User: The target is a putative NTP binding protein with a STAS domain, from Plesiomonas shigelloides: MAERLLWRSEAAPHFALEGELDRETLLSLWPQREKLLPAGESVLDLSRLSRIDSAGLAFLMTLLVDAERRGSQCRLVQVPLAMQTLISLSNLTEIMAPYMPSGTN

The starting design is a 91-residue minibinder: NALKKLWALLAPTLKAAASGKVSDKRLQEMIDYDVKFLRENEKDIREDVRAKFREMNKDEHSISKEELNRRMENQVDFGIDLYYTDYSFLQ

This is the structural model for those sequences.
Amino acid sequence: MAERLLWRSEAAPHFALEGELDRETLLSLWPQREKLLPAGESVLDLSRLSRIDSAGLAFLMTLLVDAERRGSQCRLVQVPLAMQTLISLSNLTEIMAPYMPSGTN
Amino acid sequence: NALKKLWALLAPTLKAAASGKVSDKRLQEMIDYDVKFLRENEKDIREDVRAKFREMNKDEHSISKEELNRRMENQVDFGIDLYYTDYSFLQ
Repeated sequence: MAERLLWRSEAAPHFALEGELDRETLLSLWPQREKLLPAGESVLDLSRLSRIDSAGLAFLMTLLVDAERRGSQCRLVQVPLAMQTLISLSNLTEIMAPYMPSGTN
Repeated sequence: NALKKLWALLAPTLKAAASGKVSDKRLQEMIDYDVKFLRENEKDIREDVRAKFREMNKDEHSISKEELNRRMENQVDFGIDLYYTDYSFLQ
């Protein structure tokens, strides 16, 4: 059966998250969440993210925080408009800005 | 307003978690304080989200007022759930 959520390791340091990210699907990544991103700079491509809910956004924020605590810095690229709207409506624009550099929005 | 005050609490707490230089005890104290604020001001925070939704959608004329209101309340629930879930995941 097709996976609803896939974490893809492209050519390092490039990663992609594909499919639906929500309260149910995030559980497939939760056990390894601290190991998904390497130390150093990385890029997470969201162009194939088709759905996100509040828990999914919280999960992404947790990944970014955990990576930063370990000395990693991750950039989100190709952030869907729907996700940008949710960030704005939830007043998270400034909190998320370090992970969404100019030119990706 | 209450939403802006919540953001002023959440941002430093996330930064503290990301730094790795704040003790688990201190981070938990920050989380507990922020969650208490969220609980005690939830009604005001919900209304501030409504106000922001109305401003961002003030020119929306293609759907009924009933549907727009339903979308607004869904966004309010989304925001509240997001804030609580953020703090839960930091613990």

Where does it sit?

Expert: Binder helix 3 lies along a largely nonpolar target surface that includes L26, W30, L57, A58, F59 and M61, with polar R23 and S54 alongside. Helix 1 meets target V65, E68, R69, N91, E94 and I95, while helix 2 mainly covers target L89. All structures and effects here are computed predictions, assessed at the interface rather than measured.

User: The template is the best design so far, initially this one. What does D86I do in round 1?

Expert: Binder D86 rests against target A58 and M61. The substitution is predicted to boost binding and joins the template. Isoleucine keeps both partners, while binder L90 gains target T62 and binder F53 loses target L89. This nonpolar patch probably suits a hydrocarbon better than a charge that must shed water.

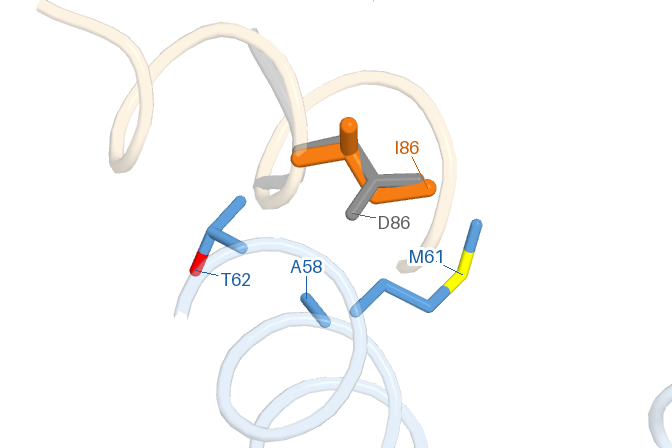
D86I beside target A58, M61 and T62, with the old side chain gray, the new one orange and target residues blue. The close-ups each come from a single predicted structure, whose polar contacts are dashed; the text goes by what most predictions agree on, which may be fewer bonds.

User: And L82R in round 2?

Expert: Binder L82 touches target S54, L57 and A58. Arginine is predicted to diminish binding sharply. No reliable pose emerges, but burying a charge there is a plausible cause.

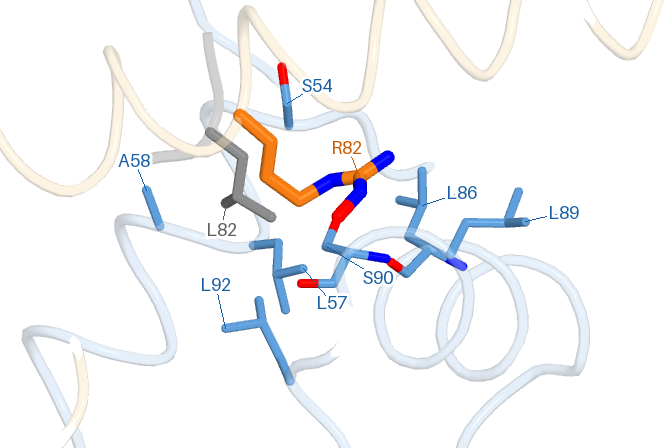
L82R with target S54, L57, A58 and L92.

User: What about A18Y, T85Y and F89R in round 3?

Expert: Binder A18 meets target V65 and E68 and shares a backbone hydrogen bond with R69. Binder T85 hydrogen-bonds to target R23 and touches A55 and A58, while binder F89 nestles among target L26, W30, A58, F59 and T62. Predicted binding is greatly diminished. The pose shifts: Y18 reaches target M61, V65 and I95, Y85 meets target W30 and R33, and R89 forms a salt bridge with target D66. That pairing probably cannot replace a buried ring, though any of the substitutions may contribute.

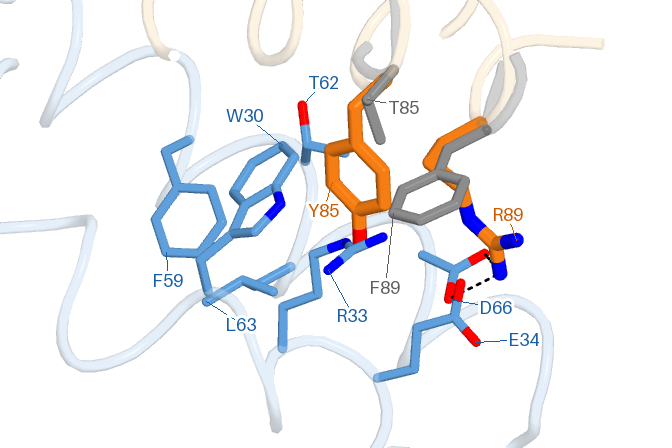
F89R and T85Y near target W30, R33, T62 and D66, with the old binder overlaid on the new pose.

User: Round 4 combines G20T, Q75L and I86M. What happens?

Expert: Binder G20 grazes target R69, Q75 touches target L89, and I86 meets target A58 and M61. The set is predicted to diminish binding. L75 and M86 keep those partners, and binder T20 and D24 engage target R69, but binder L90 loses target T62. These contacts do not clearly explain the decline.

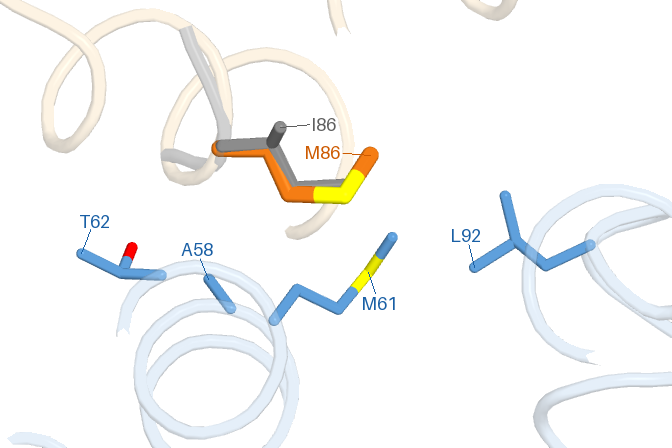
I86M with target A58, M61, T62 and L92.

User: How do D81P, L82V and I86T fare in round 5?

Expert: Binder D81 forms a salt bridge with target R23 and a hydrogen bond with S54, while L82 and I86 together cover target S54, L57, A58 and M61. Binding is predicted to diminish steeply. Proline loses both polar links, and neither V82 nor T86 reaches target A58. Thinner packing and a helix strained by proline could both matter.

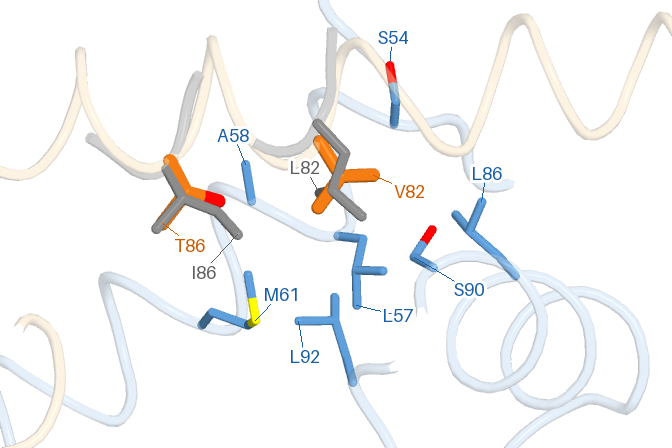
L82V and I86T beside target S54, L57, A58 and M61.

User: And D81E, F89H and L90S in round 6?

Expert: Binder D81 links to target R23 and S54, F89 fills the pocket by target W30, and L90 touches target T62. These substitutions are predicted to diminish binding severely. The pose is too uncertain to read, but making two hydrophobic side chains polar is a likely cost.

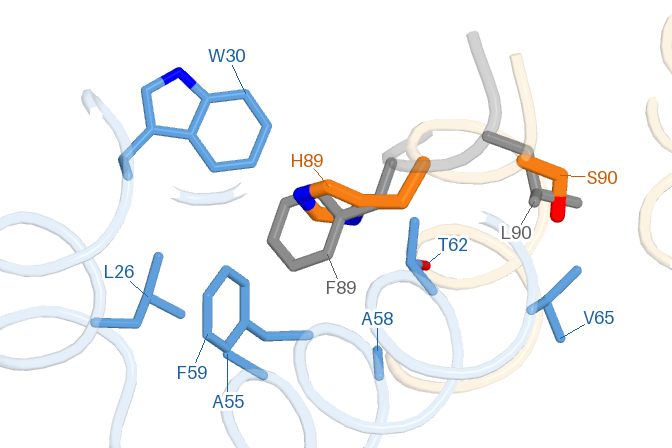
F89H and L90S with target L26, W30, F59 and T62.

User: What do A18F, L82I and F89Y do in round 7?

Expert: Binder A18 sits by target V65, E68 and R69, L82 by target S54, L57 and A58, and F89 in the W30 pocket of the target. The prediction is for strongly diminished binding. F18 adds target T62 and D66 but loses E68, and I82 trades target A58 for L92. Y89 hydrogen-bonds to the backbone of target A55 but loses L26. The pocket may accommodate a hydroxyl poorly, although that change is not isolated.

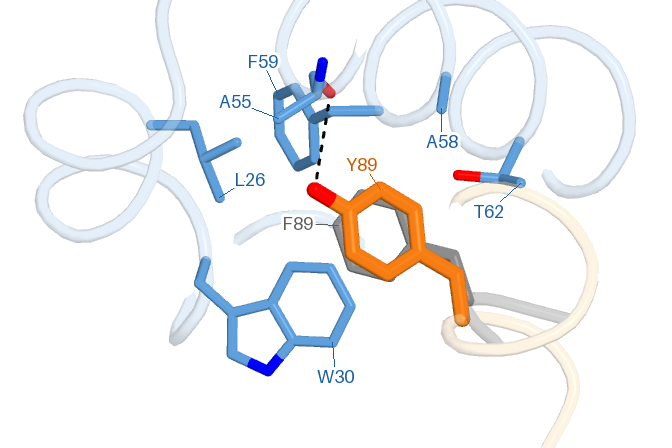
F89Y among target L26, W30, A55 and F59.

User: Round 8 has A18K, L82F and F89A. What follows?

Expert: The template still has A18 by target V65 and E68, L82 by target S54, L57 and A58, and F89 in its pocket. Together the substitutions are predicted to diminish binding greatly. K18 forms a salt bridge with target E68 and F82 adds target M61 and L92, but A89 only skims target T62. Emptying the pocket probably outweighs those gains.

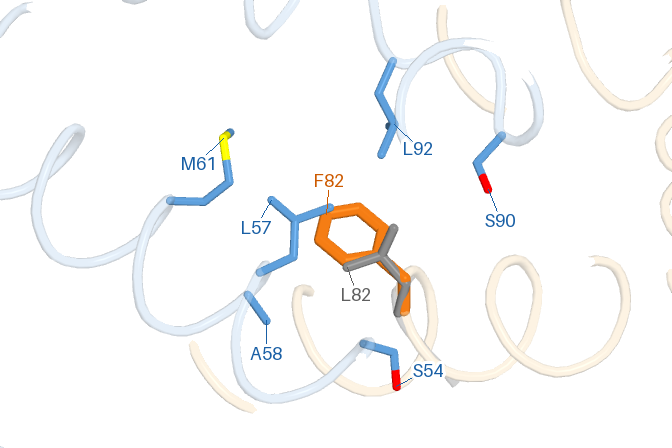
L82F with target L57, A58, M61 and L92.

User: What about F78Q, G79V and L82F in round 9?

Expert: Binder F78 touches target D53, S54 and L86, G79 grazes target S90, and L82 meets target S54, L57 and A58. This combination is predicted to boost binding, so all three join I86 in the template. Q78 hydrogen-bonds to the side chain and backbone of target S54, V79 leans on target L89 and S90, and F82 spans target L57, A58, M61 and L92. Binder I86 loses target M61, and binder F89 and L90 lose target T62. Fuller packing and new hydrogen bonds may share the credit.

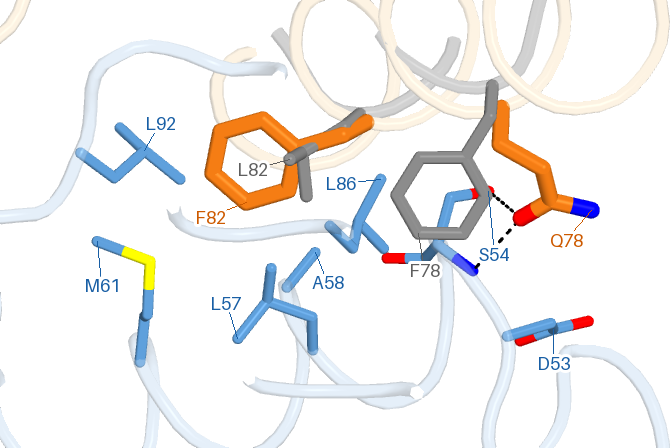
L82F and F78Q beside target S54, L57, M61 and L92.

User: And A2S, A17R and Q75W in round 10?

Expert: Binder A2 has no lasting target contact, A17 brushes target V65 and R69, and Q75 touches target L89. Predicted binding is essentially unchanged, and the template stays. S2 remains unengaged, W75 spreads over target A82, T85, L86 and L89, and R17 pairs with target D66 but approaches positive R69. That repulsion, and lost contacts between binder Q78 and target S54, may offset the gains.

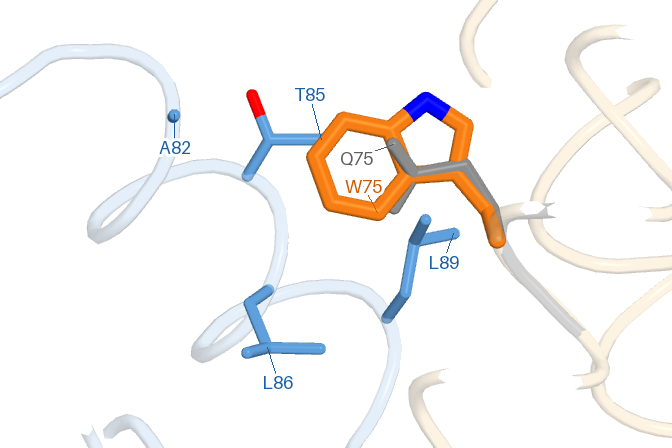
Q75W with target A82, T85, L86 and L89.

User: How do A17K, T85Y and Y87F fare in round 11?

Expert: Binder A17 grazes target V65 and R69, T85 engages target R23, A55 and A58, and Y87 has no steady partner. Binding is predicted to hold about level, so none is kept. K17 touches target V65 near the like charge of R69, Y85 retains target R23 and A55, and F87 stays uninvolved. Binder D81 loses its salt bridge and hydrogen bond, suggesting these are dispensable here.

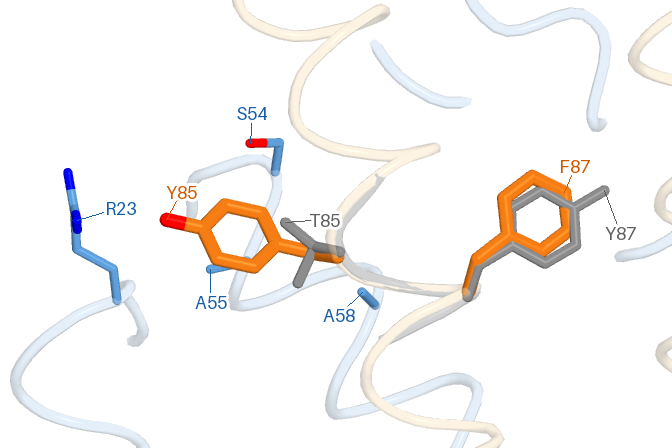
T85Y and Y87F with target R23, S54, A55 and A58.

User: Round 12 has A18Y, V49I and F89V. What happens?

Expert: Binder A18 meets target V65, E68 and R69, V49 skims target L89, and F89 touches target L26, W30, A58 and F59. Predicted binding diminishes sharply. Y18 rests on target V65 and D66, I49 remains marginal, and V89 reaches only target W30 and T62. Valine seems too short for the pocket, though bulk at binder position 18 may also hurt.

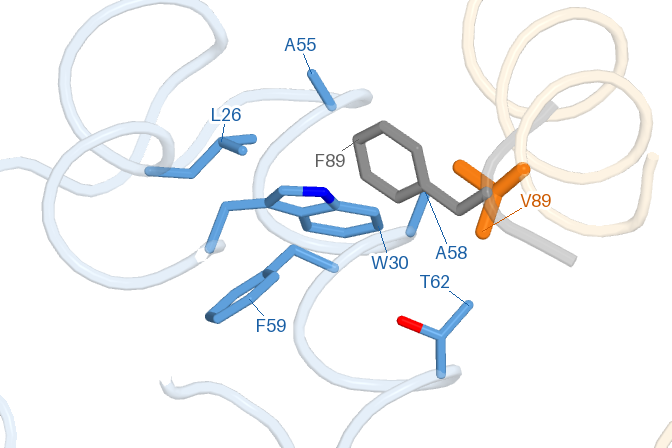
F89V among target L26, W30, F59 and T62.

User: And V49F, F82Y and T85K in round 13?

Expert: Binder V49 grazes target L89, F82 covers target L57, A58, M61 and L92, and T85 hydrogen-bonds to target R23. The trio is predicted to diminish binding heavily. F49 gains nothing, Y82 loses target M61, and K85 puts a positive charge by target R23 in place of the hydrogen bond. Repulsion and a hydroxyl in nonpolar surroundings are both plausible causes.

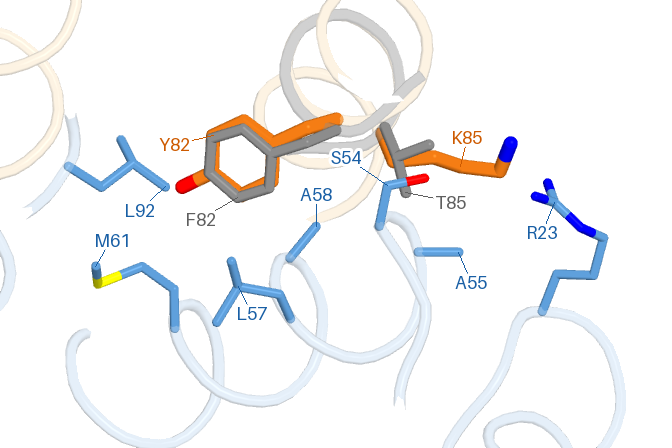
F82Y and T85K beside target R23, L57, M61 and L92.

User: What do L3N, A11Y and V79Y do in round 14?

Expert: Binder L3 touches target N91, A11 target I95, and V79 target L89 and S90. Diminished binding is predicted. N3 disengages, Y11 keeps target I95, and Y79 keeps only target S90. Binder K52 loses target S88, L89 and N91, perhaps because the larger residue at 79 disturbs helix 2.

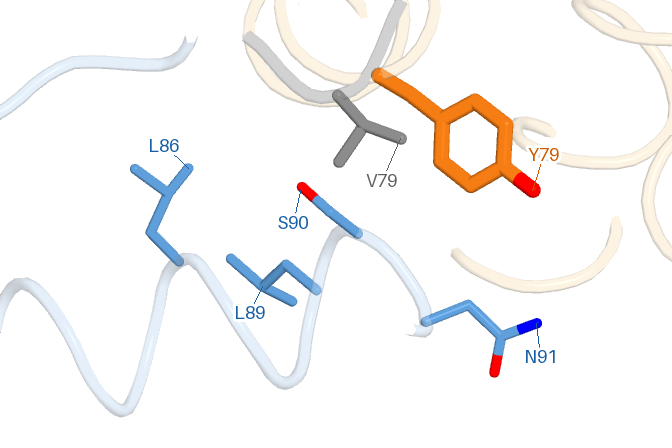
V79Y with target L86, L89, S90 and N91.

User: What about Q75V, Q78M and V79Y in round 15?

Expert: Binder Q75 meets target L89, Q78 hydrogen-bonds to target S54, and V79 covers target L89 and S90. This set is also predicted to diminish binding. V75 scarcely reaches target L89, M78 exchanges target S54 for L86, and Y79 adds a hydrogen bond to the backbone of target S90. Binder L3, W7 and K52 all lose contacts, so crowding by tyrosine may again contribute, alongside the missing glutamine bonds.

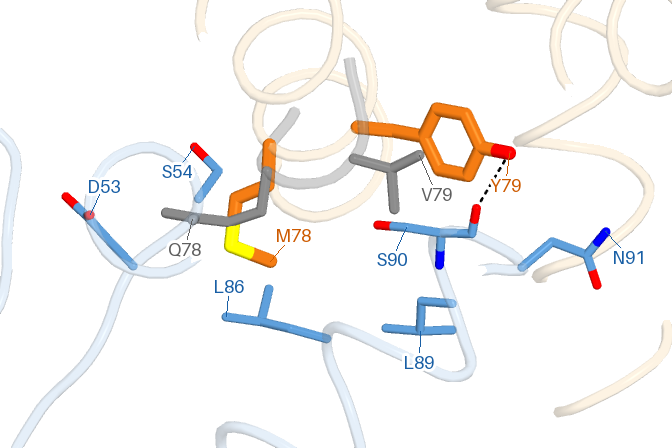
V79Y and Q78M beside target S54, L86, L89 and S90.

User: And A17E, A18K and F82P in round 16?

Expert: Binder A17 and A18 lie by target V65 and R69, and F82 covers target L57, A58, M61 and L92. Binding is predicted to diminish drastically. Without a dependable pose the new contacts are unknown, but proline removes the ring and probably distorts helix 3.

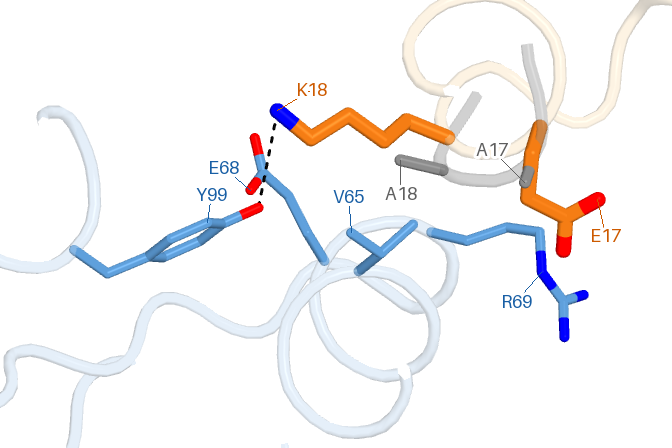
A18K and A17E with target V65, E68, R69 and Y99.

User: Which design comes out best overall?

Expert: The round 9 template, whose D86I, F78Q, G79V and L82F together are predicted to boost binding greatly over the start: NALKKLWALLAPTLKAAASGKVSDKRLQEMIDYDVKFLRENEKDIREDVRAKFREMNKDEHSISKEELNRRMENQVDQVIDFYYTIYSFLQ

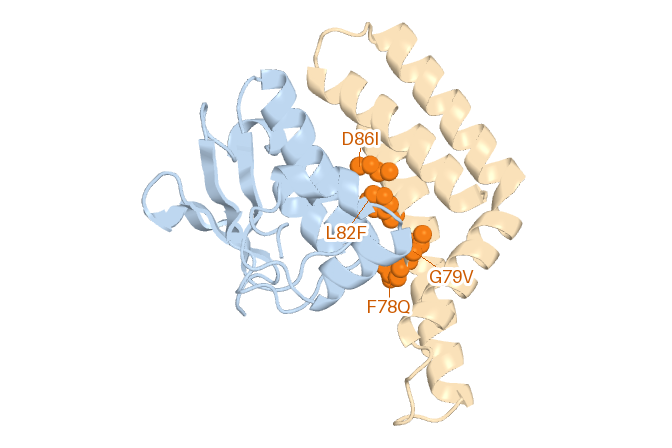
The whole final complex, with the target pale blue, the binder pale orange and side chains differing from the start as orange spheres.

User: What does this target want from a binder?

Expert: The predictions favor a hydrophobic face on binder helix 3: phenylalanine at 89 for the target pocket of L26, W30 and F59, phenylalanine at 82 for target L57, M61 and L92, and isoleucine at 86 over target A58. Around that core, the favored design has Q78, D81 and T85 making polar bonds to target S54 and R23, compact V79 and helix 2 against target L89, and nonpolar helix 1 residues over target I95.

They disfavor charge at binder 82 or 86, smaller or more polar residues at 89, proline in helix 3, tyrosine at 79 and lysine beside target R23. Every set that enlarges binder A18 also fares poorly, but each alters 82 or 89 too. Only D86I and L82R appear alone, so the other preferences are inferences from combined substitutions.